Fitting a helical minibinder to a SnoaL-like domain

A methionine lay at the heart of the site, on a β-strand among valines, threonines, a phenylalanine and a histidine. Its flexible, nonpolar side chain offered a surface on which a helix could rest. The target was a SnoaL-like domain protein from Alphaproteobacteria, and the binder a 75-residue miniprotein. All structures and effects on binding described here were computed, and none has been tested experimentally.

Target sequence: MVNHVFALEKLLNKDMGYVEDSMHEDFLSVQEYEMVSRDEFLQQMKDWFEDPTLDLRNANLRFLTDNEDIHTFQYERVKDGQRVRQTNVTFFKDGKIYRHMGHDVSI

Starting binder: MDIFDFPDSIPPDLQEPLQILKDFAESVNPPEGSPEYDVFEAVFVTLKSVALNGPDALSAEEIKEIVEKVIKAFN

Computed backbone of the complex, before any changes:
């Protein structure tokens, strides 16, 4: 089971080791027009951590569900001049992050 | 809930889990803009796109399991 308080600390510290260790070997991010592999998603996470416009401490980060099967969280950022709220839904298998879905809504 | 609609062109075995999620979201009836609404929207829009653009990425069985996990999380 992923403890959301512990996960938040790792994300705030931009811990790529935690991200990699948390991901199932068969991980897939399911996006609207593409499927993103484990290695591709790890690179996306690295780019996300290195993005100077993203400050998770000021992103209105919220956790909604936290159980053995599913973990969800939301945050807000500016993308291409538009403020958006992103909802991230992750599904677990064997205690690892197995599937991920993300969706942006303009706010 | 217009965002929880899908076309009849989606194969029937993929329509079933989408319909199940739609019916559940309608029964919960979360306010627009609530976190619950956003979770249902994120999952539904994603699974609908997979169903429209190519089911080979996720099987109908896995899509059904995803829907079941979402429903279980809100009970």

That methionine was the target's M101. The binder's second helix ran across it and the neighboring strands, with D38 and E41 making polar contacts to the target's Q74, R85 and H103. A loop passed the target's M35, and the third helix covered the target's F91. Each variant was compared with the incumbent, the best design up to that point, and swaps always refer to the binder.

The V39L/E62Y variant was predicted to be a greatly impaired binder. On the second helix, V39 had rested on the target's T72, whereas leucine met the target's V89. On the third, tyrosine lay against the target's R99 and M101 but gave up glutamate's salt bridge to R99. Either the longer side chain at 39 or the lost charge pair could have been responsible.

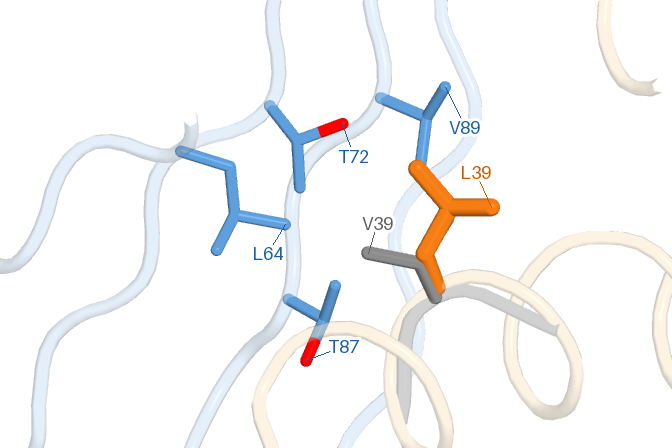
V39L beside the target's L64, T72, T87 and V89, with the old side chain gray, the new one orange and target residues blue. These views use one predicted model apiece and draw its polar contacts as dashes; a bond that most other predictions lack is treated as absent in the text.

V39K/K69L was computed to be strongly detrimental. No reliable pose emerged, so the new contacts could not be read. The binder's V39 had touched the target's T72, and its K69 the target's D69, F91 and F92. Lysine at 39 may have brought a charge into a space better suited to a small nonpolar group.

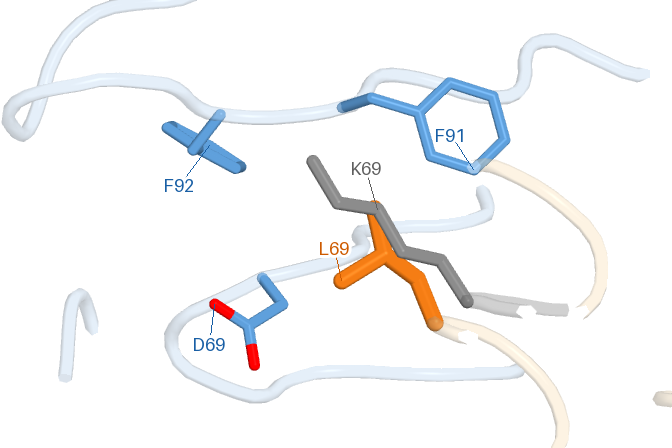
K69L with the target's D69, F91 and F92.

Against the incumbent, L47V/K69L roughly tied on predicted binding. Valine at 47, on the second helix, only grazed the target's M101, where leucine had packed. Leucine at 69 stayed against the target's D69 and F91, though it could not make lysine's hydrogen bond to the F92 backbone. The tie suggested that this bond was dispensable and that V39K had caused the previous loss. The starting design was retained.

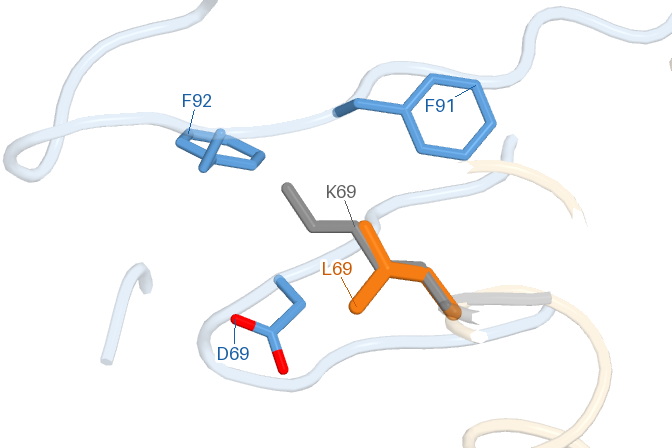
K69L near the target's D69, F91 and F92.

The V39H/A42Q variant was modeled as a much poorer binder. Its placement was too uncertain to assign contacts. The original valine and alanine, a helical turn apart, had faced the target's T72, T87 and H103. Two larger, polar side chains plausibly kept the helix from settling on those strands.

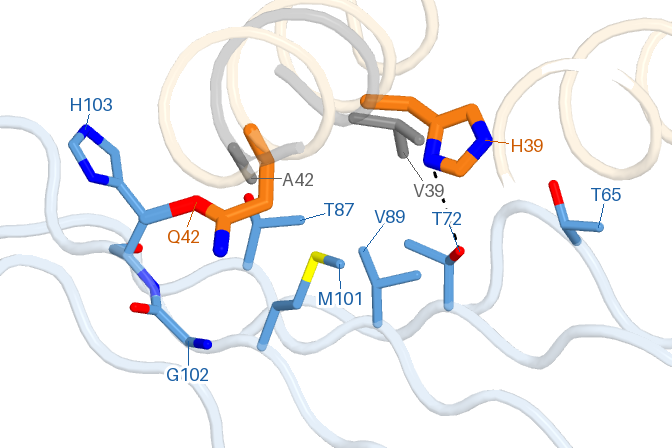
V39H and A42Q with the target's T72, T87, V89 and H103.

The predicted effect of L47I/G54H was beneficial. Glycine 54, in the binder's loop, had made no consistent contact, but histidine laid its ring against the target's M35. Isoleucine at 47 had less contact with the target's M101 than leucine, while the binder's L58 now reached the target's R99. The new loop contact was the more obvious explanation, although the swaps were not separated. Both were carried into a new incumbent.

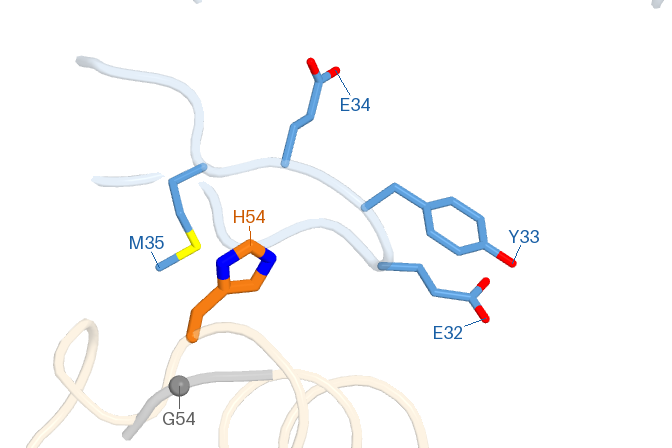
G54H beside the target's E32, Y33, E34 and M35.

Set against this incumbent, V43A/K69R lost heavily on predicted binding. Arginine kept lysine's contacts with the target's D69, F91 and F92. On the second helix, however, V43 had packed on the target's V89 and M101, and alanine scarcely reached M101. Removing two methyl groups probably left a gap in the nonpolar center of the interface.

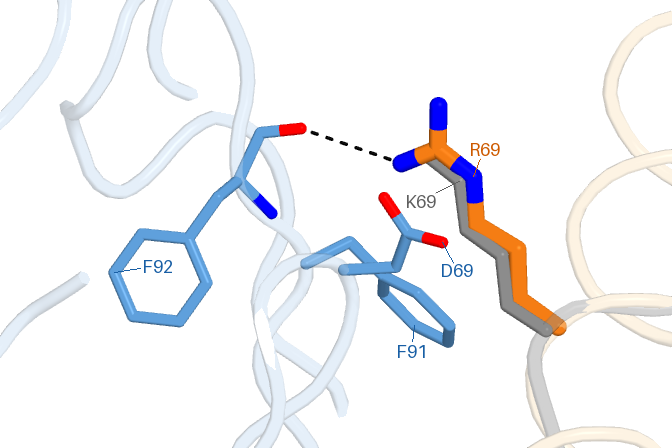
K69R with the target's D69, F91 and F92.

The V45T/A57V variant was predicted to be an about equivalent binder, and was not adopted. Threonine, shaped like valine but polar, only brushed the target's H103, against which V45 of the second helix had packed. In the loop, valine at 57 met the target's M35 as alanine had. Both positions seemed to tolerate a modest change.

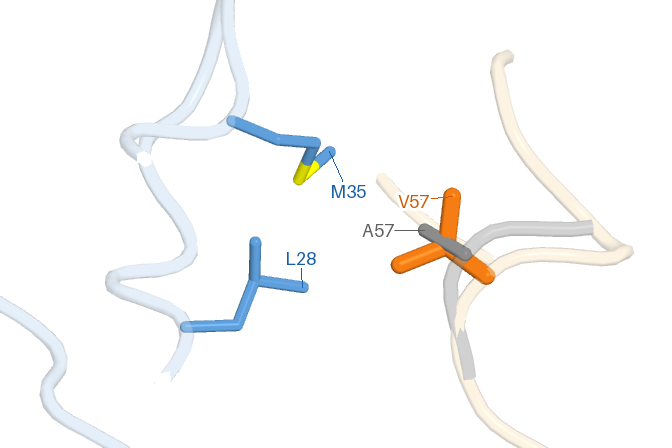
A57V with the target's L28 and M35.

A42E/I47V proved severely detrimental in the model. Alanine had sat on the target's T87 and H103. Glutamate extended across the target's V89, M101, G102 and H103 and formed hydrogen bonds to the last two, but the binder's D38, E41 and V45 each lost a contact. Valine at 47 skimmed the target's M101 as isoleucine had. Glutamate was the likelier cause: burying a carboxylate strips away water, a cost that new hydrogen bonds may not repay.

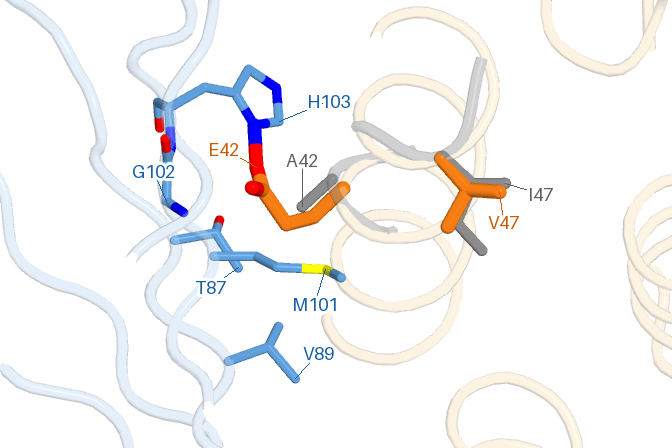
A42E and I47V with the target's T87, V89, M101, G102 and H103.

Compared with the incumbent, V43E/S49R was expected to bind more weakly. Glutamate left valine's place on the target's M101, kept touching V89 and hydrogen-bonded to T65 and T72. Farther along the helix, arginine replaced serine's bond to the backbone of the target's E32 with a salt bridge to its side chain. The binder's D38 lost its links to the target's Q74 and R85, so the new polar contacts apparently came at the expense of established ones.

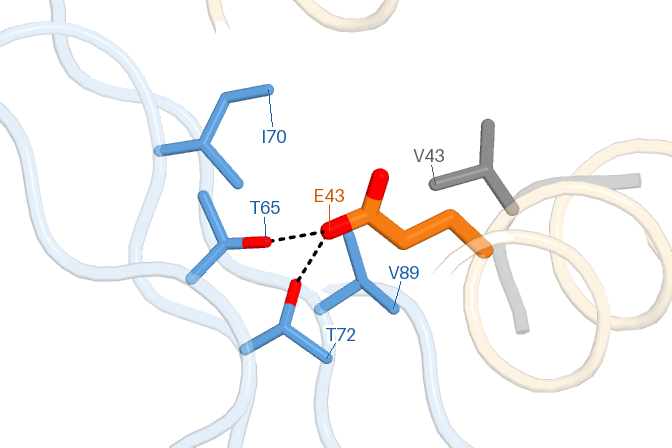
V43E with the target's T65, I70, T72 and V89, the old binder laid onto the new pose.

The T46N/K69I variant was predicted to be an improved binder. Asparagine, on the second helix, kept threonine's packing on the target's V30 and M101 and added hydrogen bonds to the backbone of E32 and G102. An amide can both donate and accept such bonds, which suits exposed backbone groups. Isoleucine gave up the bond to the target's F92 but added its I70 to the contacts with D69 and F91. The binder's V50 also gained the target's V30 and M35, while its K72 lost a salt bridge to D69. Either swap could have helped, and both entered the incumbent.

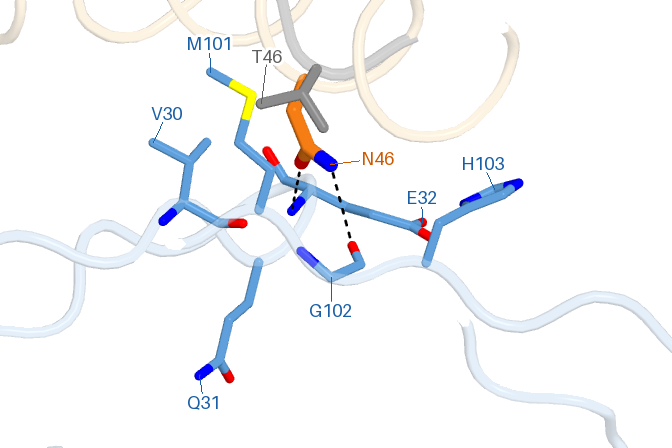
T46N with the target's V30, Q31, E32, M101, G102 and H103.

V45Q/I69L was calculated to be highly detrimental. Glutamine retained the target's H103 but lost valine's contact with E32, and leucine kept only F91 of isoleucine's partners. The binder's D38 lost its salt bridge, and its N46 the bond to the target's E32. Leucine at 69 had earlier matched lysine in a tied variant, but may have fitted less well than isoleucine, which branches nearer the backbone.

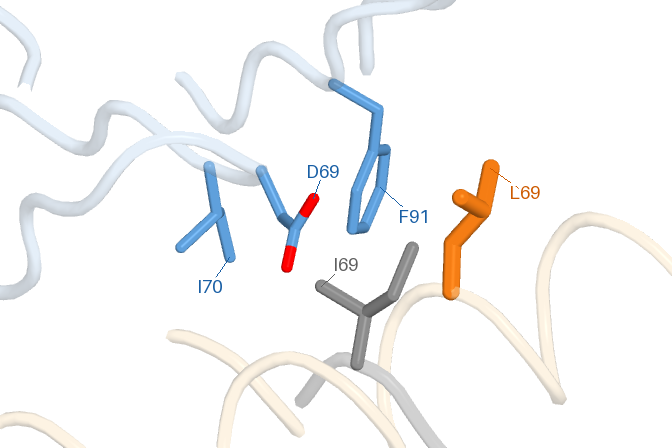
I69L with the target's D69, I70 and F91.

Against the incumbent, S49K/I66P came out about level in predicted binding. Lysine still touched the target's E32 but lacked serine's backbone hydrogen bond. Proline, on the third helix, kept isoleucine's contacts with the target's F91 and M101. The binder's D38 salt bridge and the bond from its N46 to the target's E32 disappeared, perhaps offset by extra packing from its V43, I47 and L58. The tie was surprising, since proline usually strains a helix, and the incumbent stood.

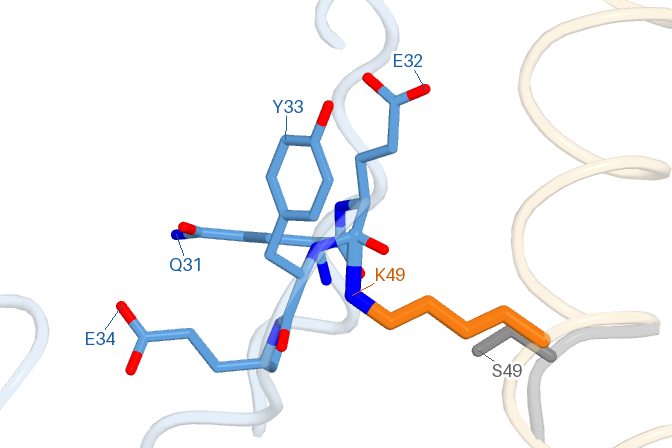
S49K with the target's Q31, E32, Y33 and E34.

The N46F/I69L variant was predicted to be a severely impaired binder. Phenylalanine covered the target's V30 and M101, but its ring could not replace asparagine's backbone hydrogen bonds. Leucine again failed to reach the target's I70. The binder's A42, V45 and S49 each lost a packing partner, suggesting that the ring had disturbed the seating of the helix.

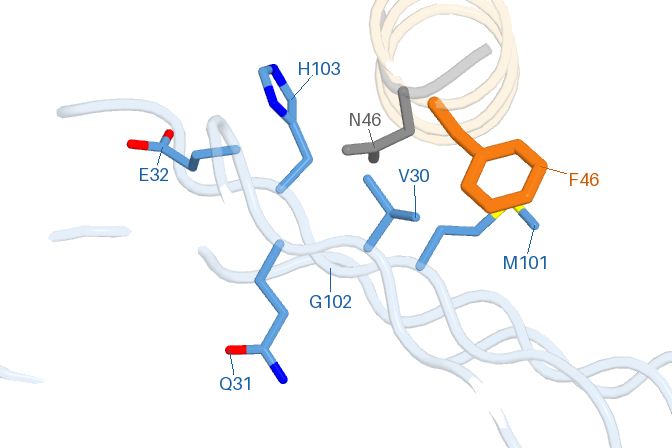
N46F with the target's V30, Q31, E32, M101, G102 and H103.

The modeled effect of V45R/H54V was strongly detrimental. Arginine hydrogen-bonded to the target's H103 but lost valine's packing on E32. In the incumbent, the binder's H54 both lay on the target's M35 and bonded to the Y33 backbone, whereas valine merely grazed Y33. The result fitted a useful role for histidine, although a long side chain at 45 had also accompanied an earlier loss.

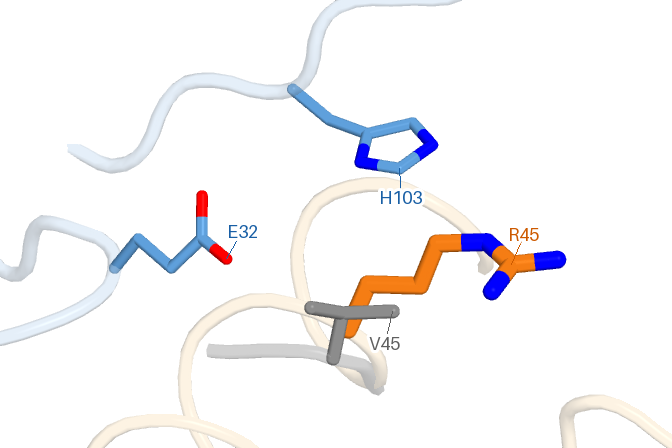
V45R with the target's E32 and H103.

Beside the incumbent, N46F/V70L lost on predicted binding. Phenylalanine touched the target's V30, R99 and M101, again without asparagine's hydrogen bonds. Leucine at 70, on the third helix, met the target's F91 just as valine had. Two losses with different partner swaps suggested that position 46 was better served by a small polar group than by a large ring.

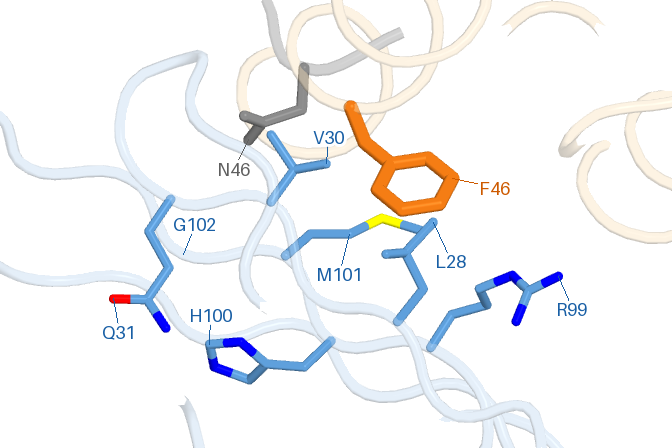
N46F with the target's L28, V30, R99, M101 and G102.

The E41R/A42M variant was computed to be an impaired binder. Arginine kept glutamate's hydrogen bond to the target's H103 but not its packing. Methionine spread from the target's T87, alanine's partner, over V89, M101, G102 and H103, while the binder's D38, V39 and V43 lost packing of their own. Even a nonpolar side chain seemed to crowd its neighbors here, though the charge reversal at 41 may have contributed.

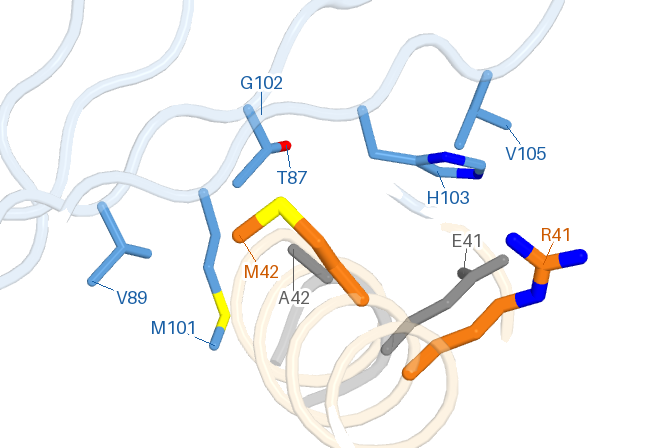
E41R and A42M with the target's T87, V89, M101, H103 and V105.

A42E/I47K was predicted to be very detrimental. The model gave no dependable arrangement of the complex. Alanine had rested on the target's T87 and isoleucine at the fringe of its M101, so both swaps probably introduced charge near a largely nonpolar surface. Glutamate at 42 had now appeared in two large losses.

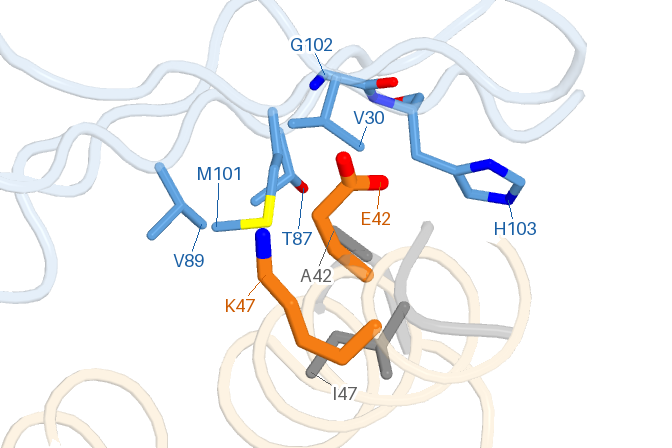
A42E and I47K with the target's V30, T87, V89, M101 and H103.

Against the incumbent, V39I/L58I fell far behind on predicted binding. Isoleucine at 39 kept the target's T72 and added V89, while in the loop, residue 58 moved from the target's R99 to M35. The binder's H54 lost its contact with M35, and its D38 lost the target's R85 and T87. Small changes in shape may have displaced these neighbors, but the contacts did not fully explain so large a loss.

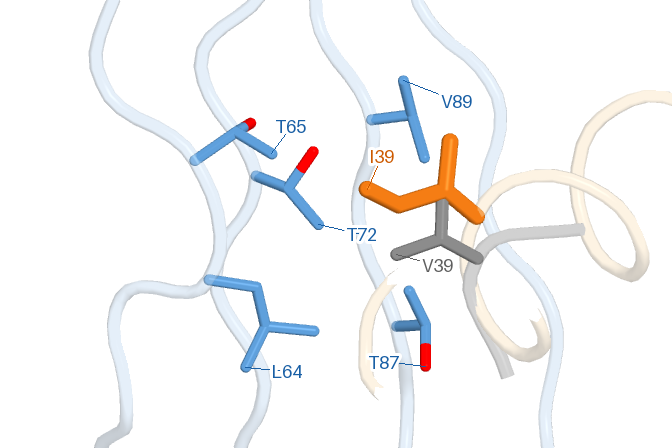
V39I with the target's L64, T65, T72, T87 and V89.

The best design overall was therefore T46N/L47I/G54H/K69I, which had a confidently modeled interface and was predicted to bind better than the starting sequence.

Final binder: MDIFDFPDSIPPDLQEPLQILKDFAESVNPPEGSPEYDVFEAVFVNIKSVALNHPDALSAEEIKEIVEIVIKAFN

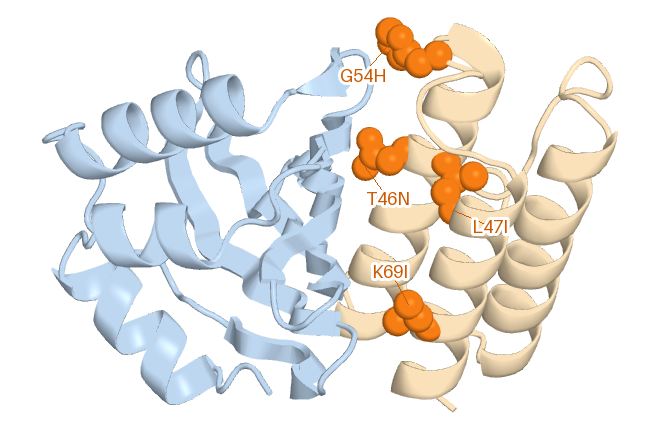
The final complex, with the target pale blue, the binder pale orange and the side chains that differ from the start as orange spheres.

For this target, the predictions favored a helix lying close against the strands, with compact side chains facing them. Binder positions 39, 42 and 43 covered the target's T72, T87, V89 and M101, and did best as valine, alanine and valine. Every variant that enlarged 39 or 42, or made 43 smaller or charged, fared worse. Around this core, the favored design placed asparagine at 46 to reach the backbone of the target's E32 and G102, histidine at 54 for its Y33 and M35, and isoleucine at 69 for its I70 and F91. It also kept the binder's acidic D38, E41 and E62 opposite the target's R85, H103 and R99.

Binder positions 47, 49, 57 and 66 appeared more tolerant of change. The predictions disfavored variants with charge in the core, long side chains at 45, an aromatic ring at 46, or leucine in place of isoleucine at 69. Because the swaps came in pairs, these preferences remain inferences, but together they favored adding contacts only where the neighboring residues could stay seated.